# Mutating a minibinder against an integrase DNA-binding domain protein

The target is an integrase DNA-binding domain-containing protein from Hyphomicrobiales, possibly just one domain of it.

Target sequence: MPNIYLTDTFVRTVRCPADKDQIIYWDNPVSPDGKVRHGAVGGLGLRVTARGNKSFVHAYAFNGERRRKALGAAGVLNVGSARLAVLERERKLGEGSDPDTDERELTVRDAIDRYWSTHIC

Starting minibinder: MSREELLEFLAKEIASPGLSPKRRLALFAVIAEEMFEGASKSEDPERMKREVADMMIELIERTVKKLPDPEERREQKRKALEAVLEELQ

Predicted starting complex, target first:
């Protein structure tokens, strides 16, 4: 299972190895130069298929069961927004809640976007 | 969303007991990265980067005040400042 510090450049350029139908690259704090990056998020993966489809996934455990949830296509999400999504889901898990339950809550992504919308106009 | 509304919302999210210390630091780092990226796209990037830096320092202070353990406050404050400074580079 390959571990790599995810970047938008890596997401844009990576291809599935020729001998596989798909691969998942797991976000990892140690970059190729050995530097530790605080922003990496355990449980975030980038799924790459042989056809070239790329999507972010969240691997987690809930009620003793391992789950893997598709977060969205790499064109819709970037690494930053995927990391925020996993962290929001992990907060809910840590509070004892199922992150897949539909709850209408303001997200960190929403709050940041709302802030900049009033400062870029 | 105003500066005050954003900072209080984020501080509550980051201080959630549902986040481990390691994940709290990751959330600080990702928020800092996203905020500095927003500043870079603004009409006055140098001014907004200074404002974002001030906001991140205040965010750290608000967040650690919500943590119950004094040792955790000091350690999280130190590490969060380090993470935010990395995003200024």
């Amino acid at each position: 299972m390959p571990n790599i510090y995810l970047t938008d450049t890596f997401v844009r350029t990576v291809r599935c190895p020729a001998d596989k139908d798909q691969i998942i690259y797991w976000d990892n704090p140690v970059s190729p130069d050995g530097k530790v990056r605080h922003g990496a998020v355990g449980g975030l993966g980038l799924r790459v298929t042989a056809r070239g489809n790329k999507s972010f996934v969240h691997a987690y455990a809930f009620n003793g069961e391992r789950r893997r949830k598709a977060l969205g296509a790499a064109g819709v999400l970037n690494v930053g927004s995927a990391r925020l999504a996993v962290l929001e889901r992990e907060r809910k898990l840590g509070e004892g809640s199922d992150p897949d339950t539909d709850e209408r809550e303001l997200t960190v992504r929403d709050a940041i976007d709302r802030y900049w919308s009033t400062h870029i106009c | 969303m105003s500066r005050e509304e954003l900072l209080e919302f984020l501080a509550k999210e980051i201080a959630s007991p549902g986040l481990s210390p390691k994940r709290r630091l990751a959330l600080f780092a990702v928020i800092a990265e996203e905020m500095f990226e927003g500043a870079s796209k603004s009409e006055d990037p140098e001014r907004m980067k200074r404002e974002v830096a001030d906001m991140m320092i205040e965010l750290i202070e608000r967040t650690v005040k919500k943590l119950p353990d004094p040792e955790e406050r000091r350690e999280q404050k130190r590490k969060a400042l380090e993470a935010v400074l990395e995003e200024l580079q």

All structures and binding changes here were predicted by a computational model, and none was measured.

## 1. Glu43Pro

The binder's Glu43, in a loop, only grazed the target's Ile120. Predicted affinity with Glu43Pro showed no real departure from the starting design, which remained the reference, the best design so far.

Proline made no lasting target contact, and the target's His38 traded the binder's Ala83 and Glu86 for Leu25. This peripheral loop apparently tolerated proline's rigid ring.

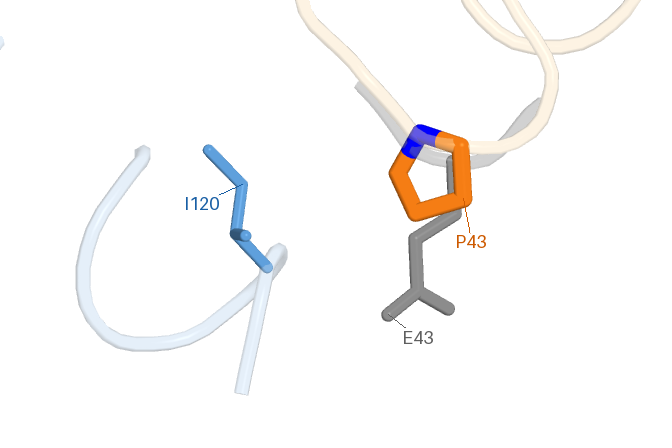
Glu43Pro near the target's Ile120, with the old side chain in gray, the new one in orange and target residues in blue. Here and below, any dashes link polar atoms that lie close in one sampled model; only those that persist from model to model count as bonds in the text.

## 2. Glu13Lys

Glu13, in the binder's first helix, formed a salt bridge with the target's Arg91 and lay against Val108, but sat close to the like-charged Glu88. Glu13Lys made predicted binding about the same and was not kept.

Lysine bridged to the target's Glu88 and Glu105, but now shared a charge with nearby Arg91. On this patch of mixed charge, the gains and losses may have canceled.

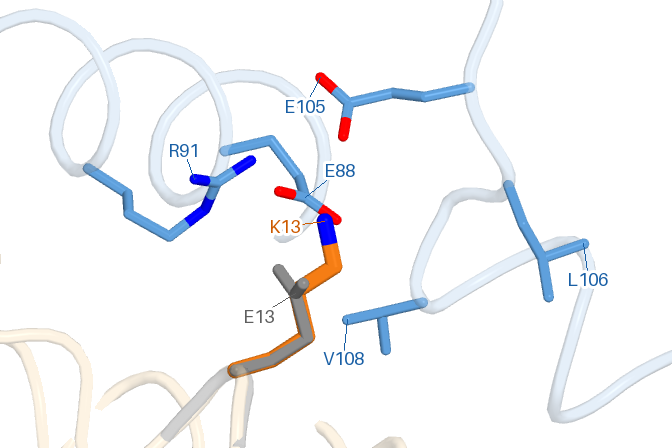
Glu13Lys with the target's Glu88, Arg91, Glu105, Leu106 and Val108.

## 3. Arg23Gln/Ala26Ile/Leu27Val

These helix 2 residues all touched the target's Leu87, and Arg23 also formed a salt bridge with its Glu90. Together, the mutations sharply decreased predicted affinity.

Gln23 hardly reached either partner. Ile26 and Val27 still met Leu87, and Ile26 added the target's Gly39. Losing the salt bridge is a plausible cause, though the mutations were not tested separately.

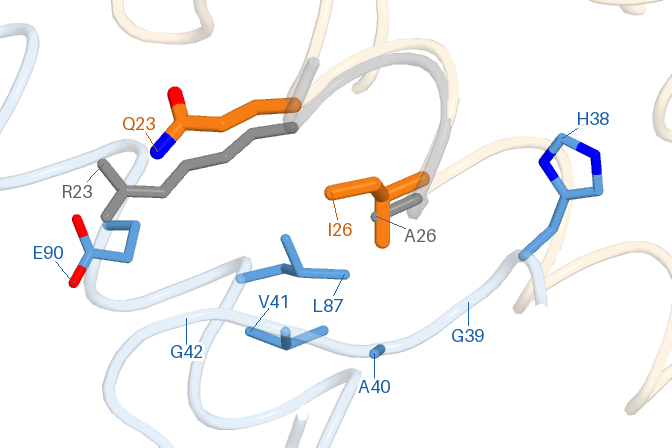
Ala26Ile and Arg23Gln beside the target's His38 to Gly42 loop, Leu87 and Glu90.

## 4. Met1Phe

The binder's N-terminal Met1 rested against the target's Ala111 and Arg114. With Met1Phe, predicted affinity fell far below the reference.

Phenylalanine kept both partners and added the target's Leu106 and Tyr115, while the binder's Glu86 lost its hydrogen bond to the target's His38. That bond also vanished in both neutral candidates, so the contacts do not explain the drop.

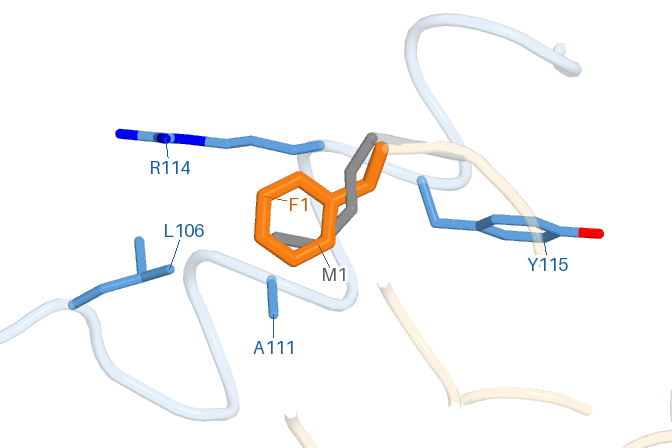
Met1Phe among the target's Leu106, Ala111, Arg114 and Tyr115.

## 5. Glu13Arg

This candidate again replaced the binder's Glu13, which lay between the target's Arg91 and Glu88. The prediction for Glu13Arg was an improvement, and it became the reference.

Arginine formed salt bridges with the target's Glu88 and Glu105, lay against Arg91 and Val108, and hydrogen-bonded to the Leu106 backbone. Lysine had made the same salt bridges without a gain, so charge alone seems insufficient. Arginine's broad, flat guanidinium group may span these partners better, offsetting the repulsion from Arg91.

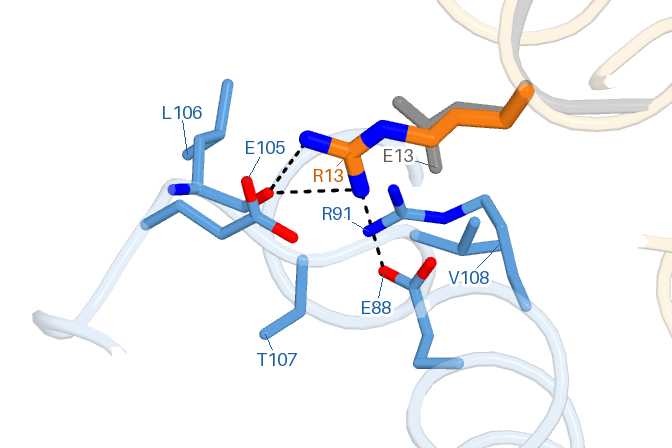
Glu13Arg with the target's Glu88, Arg91 and Glu105 to Val108.

## 6. Met1Thr/Phe9His/Arg13Val

The binder's Met1 touched the target's Ala111 and Arg114 and made a backbone hydrogen bond to Thr118. Phe9, in helix 1, covered Leu106, Thr107, Val108 and Ala111, while Arg13 held its salt bridges. The combination made predicted binding weaker.

Thr1 hydrogen-bonded to Arg114, His9 retained only Leu106, and Val13 was too short and uncharged to engage the glutamates. Lost nonpolar cover and lost salt bridges probably both contributed.

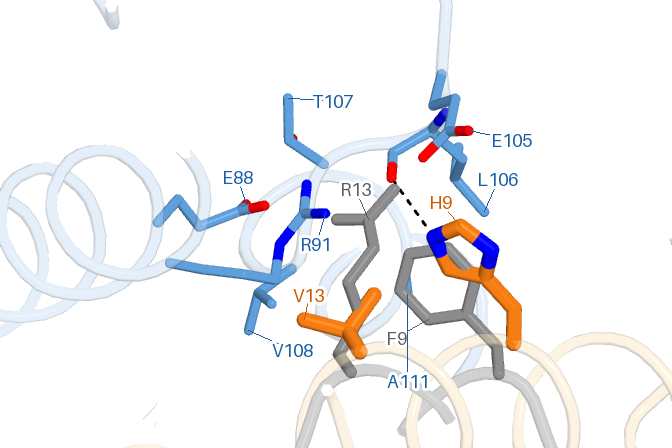
Arg13Val and Phe9His facing the target's Glu88, Arg91, Glu105 to Val108 and Ala111.

## 7. Leu19Arg

Leu19, in the loop between the binder's first two helices, leaned on the target's Arg91. Leu19Arg decreased the binder's predicted affinity.

The new arginine hydrogen-bonded to the target's Leu87 backbone but brought positive charge close to Arg91, and the binder's Ser16 lost its hydrogen bond to the target's Glu95. With Arg13 already nearby, another cation was probably a poor substitute for a nonpolar contact.

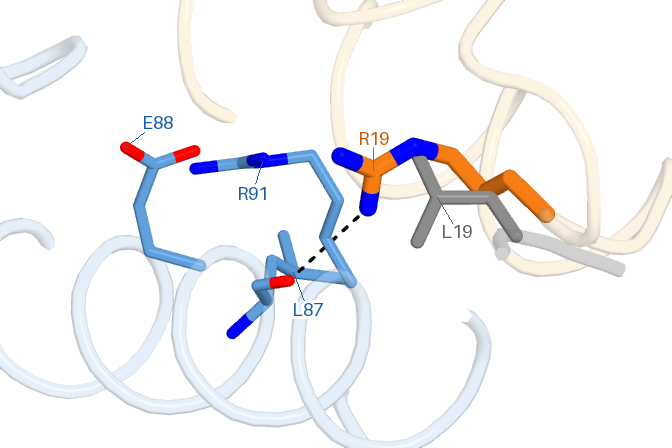
Leu19Arg beside the target's Leu87, Glu88 and Arg91.

## 8. Glu43Ile

The binder's loop residue Glu43 still made only glancing contact with the target's Ile120. With Glu43Ile, predicted affinity was greatly lowered.

The model could not place this binder reliably, leaving no new contacts to interpret. Since proline had been tolerated, losing the charge seems an unlikely cause. Isoleucine branches at its beta carbon, which may suit this loop poorly.

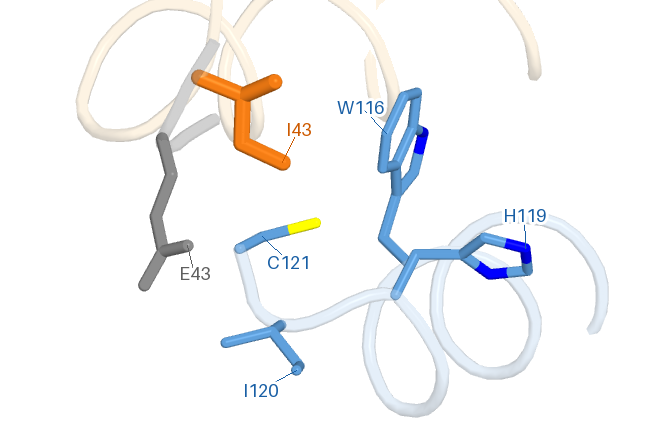
Glu43Ile overlaid on the reference pose, near the target's Trp116, His119, Ile120 and Cys121.

## 9. Phe9Pro/Ser16Asp/Glu34His

The binder's Phe9 covered the target's Leu106 to Ala111 patch, loop residue Ser16 touched Arg91 and hydrogen-bonded to Glu95, and Glu34 in helix 2 paired with Arg109. The predicted result was a steep decline from the reference.

No dependable arrangement of the complex emerged. Proline could disrupt helix 1, aspartate could repel Glu95, and histidine would probably forfeit the salt bridge, but their effects cannot be separated.

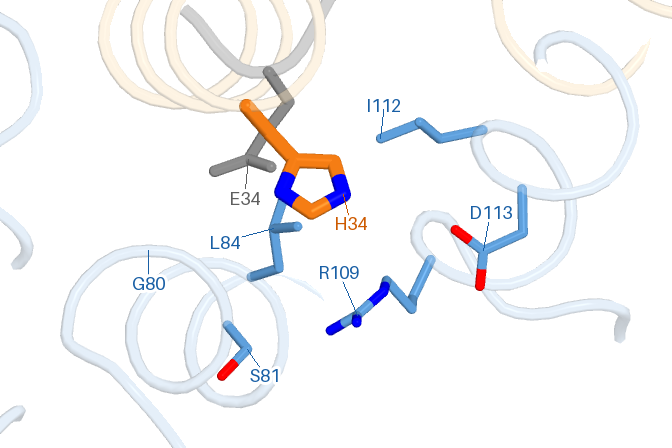
Glu34His with the target's Gly80, Ser81, Leu84, Arg109, Ile112 and Asp113.

## 10. Glu33Gln

Glu33, in the binder's second helix, had no persistent contact with the target. Glu33Gln left predicted binding essentially unchanged and was not kept.

Glutamine just brushed the target's Arg83, and the binder's Glu86 regained its hydrogen bond to the target's His38. Removing a charge with no partner apparently mattered little.

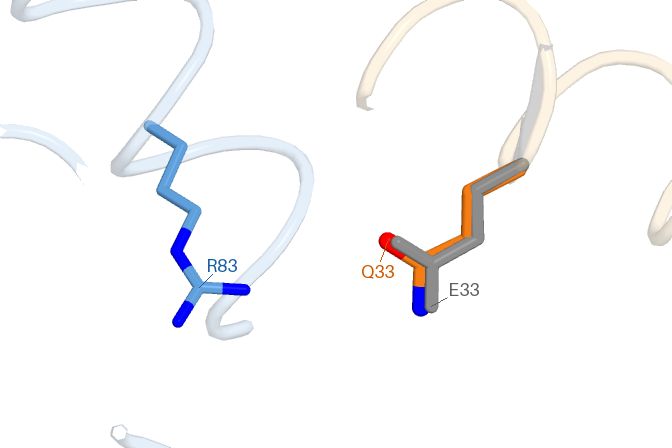
Glu33Gln near the target's Arg83.

## 11. Ala26Glu/Glu33Gln/Lys79Gly

The binder's Ala26 touched the target's Gly39 and Leu87, while Glu33 and Lys79, the latter in helix 4, had no regular partners. The mutations together increased predicted affinity, and all were carried into the new reference alongside Arg13.

Glu26 lay against the target's Val41 and Leu87 and hydrogen-bonded to the Gly42 backbone, as did Arg23. Gln33 bonded to the target's Tyr5 and His38 backbone. Gly79 only skimmed His38, but Glu86 bonded to both its side chain and backbone.

A loop's exposed backbone offers hydrogen-bonding partners, and this polar network probably exploited them. Gln33 had done little alone, and no single mutation can take the credit.

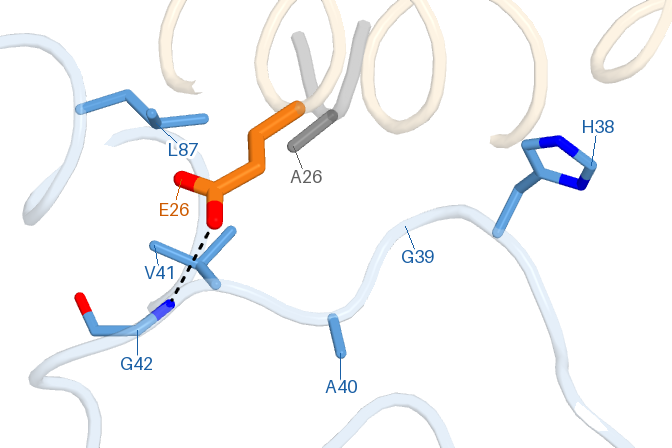
Ala26Glu against the target's His38 to Gly42 loop and Leu87.

## 12. Arg13Lys/Glu26Ala/Gly38Met

The binder's Arg13 bridged the target's Glu88 and Glu105, Glu26 held the Val41 and Gly42 stretch, and Gly38 in helix 2 lightly touched Trp116. With this set, predicted affinity was lowered.

Lys13 reproduced arginine's contacts, even the Leu106 backbone bond, so that bond is not unique to arginine. Met38 settled against Ile112 and Trp116. Ala26, however, gave up Val41 and Gly42, and the binder's Gln33 lost the target's Tyr5. The thinner polar network may explain the decline, although the other mutations could share responsibility.

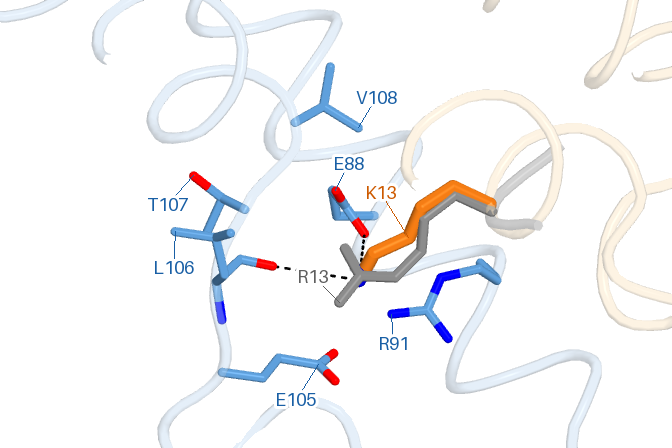
Arg13Lys with the target's Glu88, Arg91 and Glu105 to Val108.

## 13. Glu43Val

In the current reference, the binder's Glu43 made only slight contact with the target's Cys121. Glu43Val brought a large decline in predicted affinity.

As with isoleucine, the binder's placement was uncertain. Both residues are beta-branched and proline is not, which suggests a problem with loop shape, though the contacts offer no explanation.

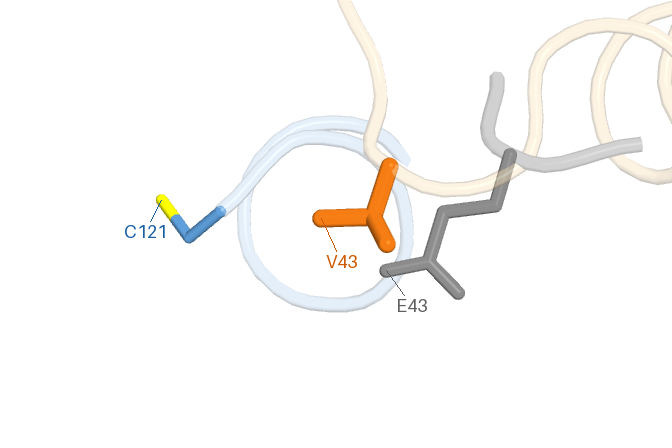
Glu43Val near the target's Cys121.

## 14. Phe9Arg/Leu10Val/Glu34Asp

The binder's Phe9 and Leu10 both met the target's Val108, with Phe9 also covering its neighbors. Glu34 touched Gly80 and formed a salt bridge with Arg109. These mutations made predicted binding much weaker.

The model found no convincing complex. Arginine would put charge on a largely nonpolar patch, while valine and aspartate shorten side chains that may need their reach. Any of these could be responsible.

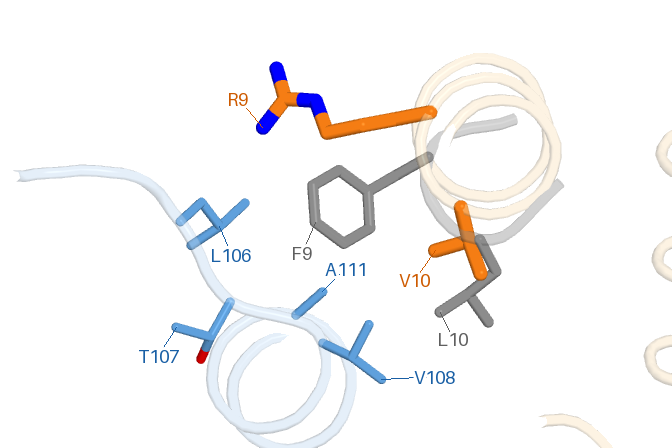
Phe9Arg and Leu10Val overlaid on the reference pose, with the target's Leu106, Thr107, Val108 and Ala111.

## 15. Arg23Asn/Ile31Thr/Glu34Pro

Along the binder's helix 2, Arg23 engaged the target's Glu90 and Gly42, Ile31 touched Val108, and Glu34 paired with Arg109. The combined change greatly decreased predicted affinity.

Asn23 met only Leu87, Thr31 kept only faint contacts, and Pro34 touched Ile112. The salt bridges to Glu90 and Arg109 disappeared, as did the Glu26 bond to Gly42 and the Gln33 bond to Tyr5. Proline may also have distorted the helix, compounding those losses.

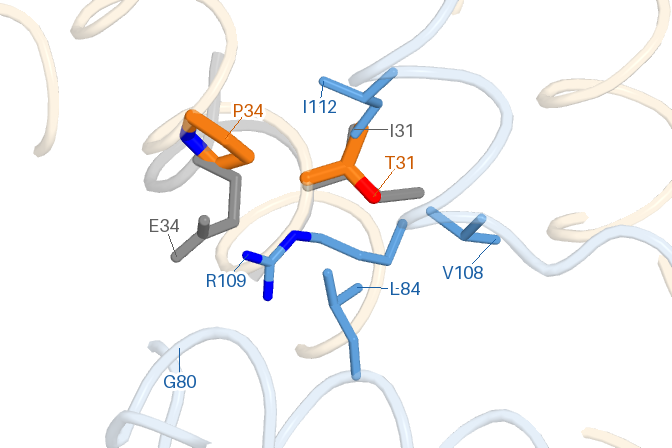
Glu34Pro and Ile31Thr with the target's Gly80, Leu84, Val108, Arg109 and Ile112.

## 16. Leu10Tyr

Leu10, in the binder's first helix, rested on the target's Val108. With Leu10Tyr, predicted affinity was lowered relative to the reference.

Tyrosine kept Val108 and reached Ala111, but the binder's Met1 lost both Ala111 and Arg114. The larger ring may have crowded out an existing contact.

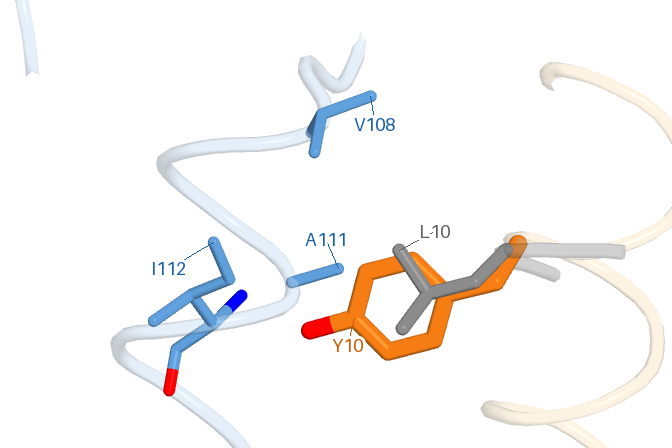
Leu10Tyr beside the target's Val108, Ala111 and Ile112.

## What this target wants from a binder

The best design was candidate 11, carrying Glu13Arg/Ala26Glu/Glu33Gln/Lys79Gly. It had a confidently modelled interface and was predicted to bind far better than the start.

Final sequence: MSREELLEFLAKRIASPGLSPKRRLELFAVIAQEMFEGASKSEDPERMKREVADMMIELIERTVKKLPDPEERREQKRGALEAVLEELQ

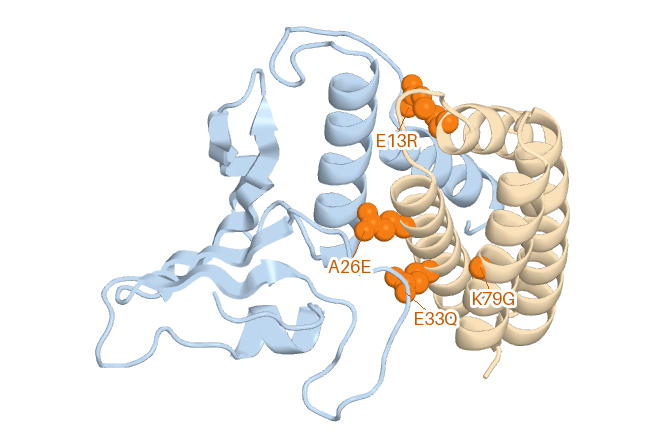
The final complex, with the target in pale blue, the binder in pale orange and side chains that differ from the start as orange spheres.

The predictions favor nonpolar cover for the target's Val108, Ala111, Ile112, Tyr115 and Trp116. The binder supplied it through Met1, Leu6, Phe9, Leu10, Ile31, Met35, Ala39, Met48, Val52 and Met55, while Leu27 and Val30 covered the target's Leu87. Many of these were never mutated, so their importance is inferred from contacts.

Around that surface, the predictions favor long charged side chains: arginine at binder position 13 for the target's Glu88 and Glu105, Arg23 for Glu90, and Glu34 for Arg109. Arg13 was the only single mutation to improve the prediction, while the case for Arg23 and Glu34 rests on combined mutations. Along the target's His38 to Gly42 loop, the favored design used hydrogen-bonding side chains, namely Glu26, Gln33 and Glu86, with glycine at position 79.

The predictions argue against phenylalanine at binder position 1, tyrosine at 10, arginine at 19 and beta-branched residues at 43. Combinations that put proline into the interface helices or removed their salt bridges also fared poorly, and extra contacts alone did not guarantee stronger predicted binding.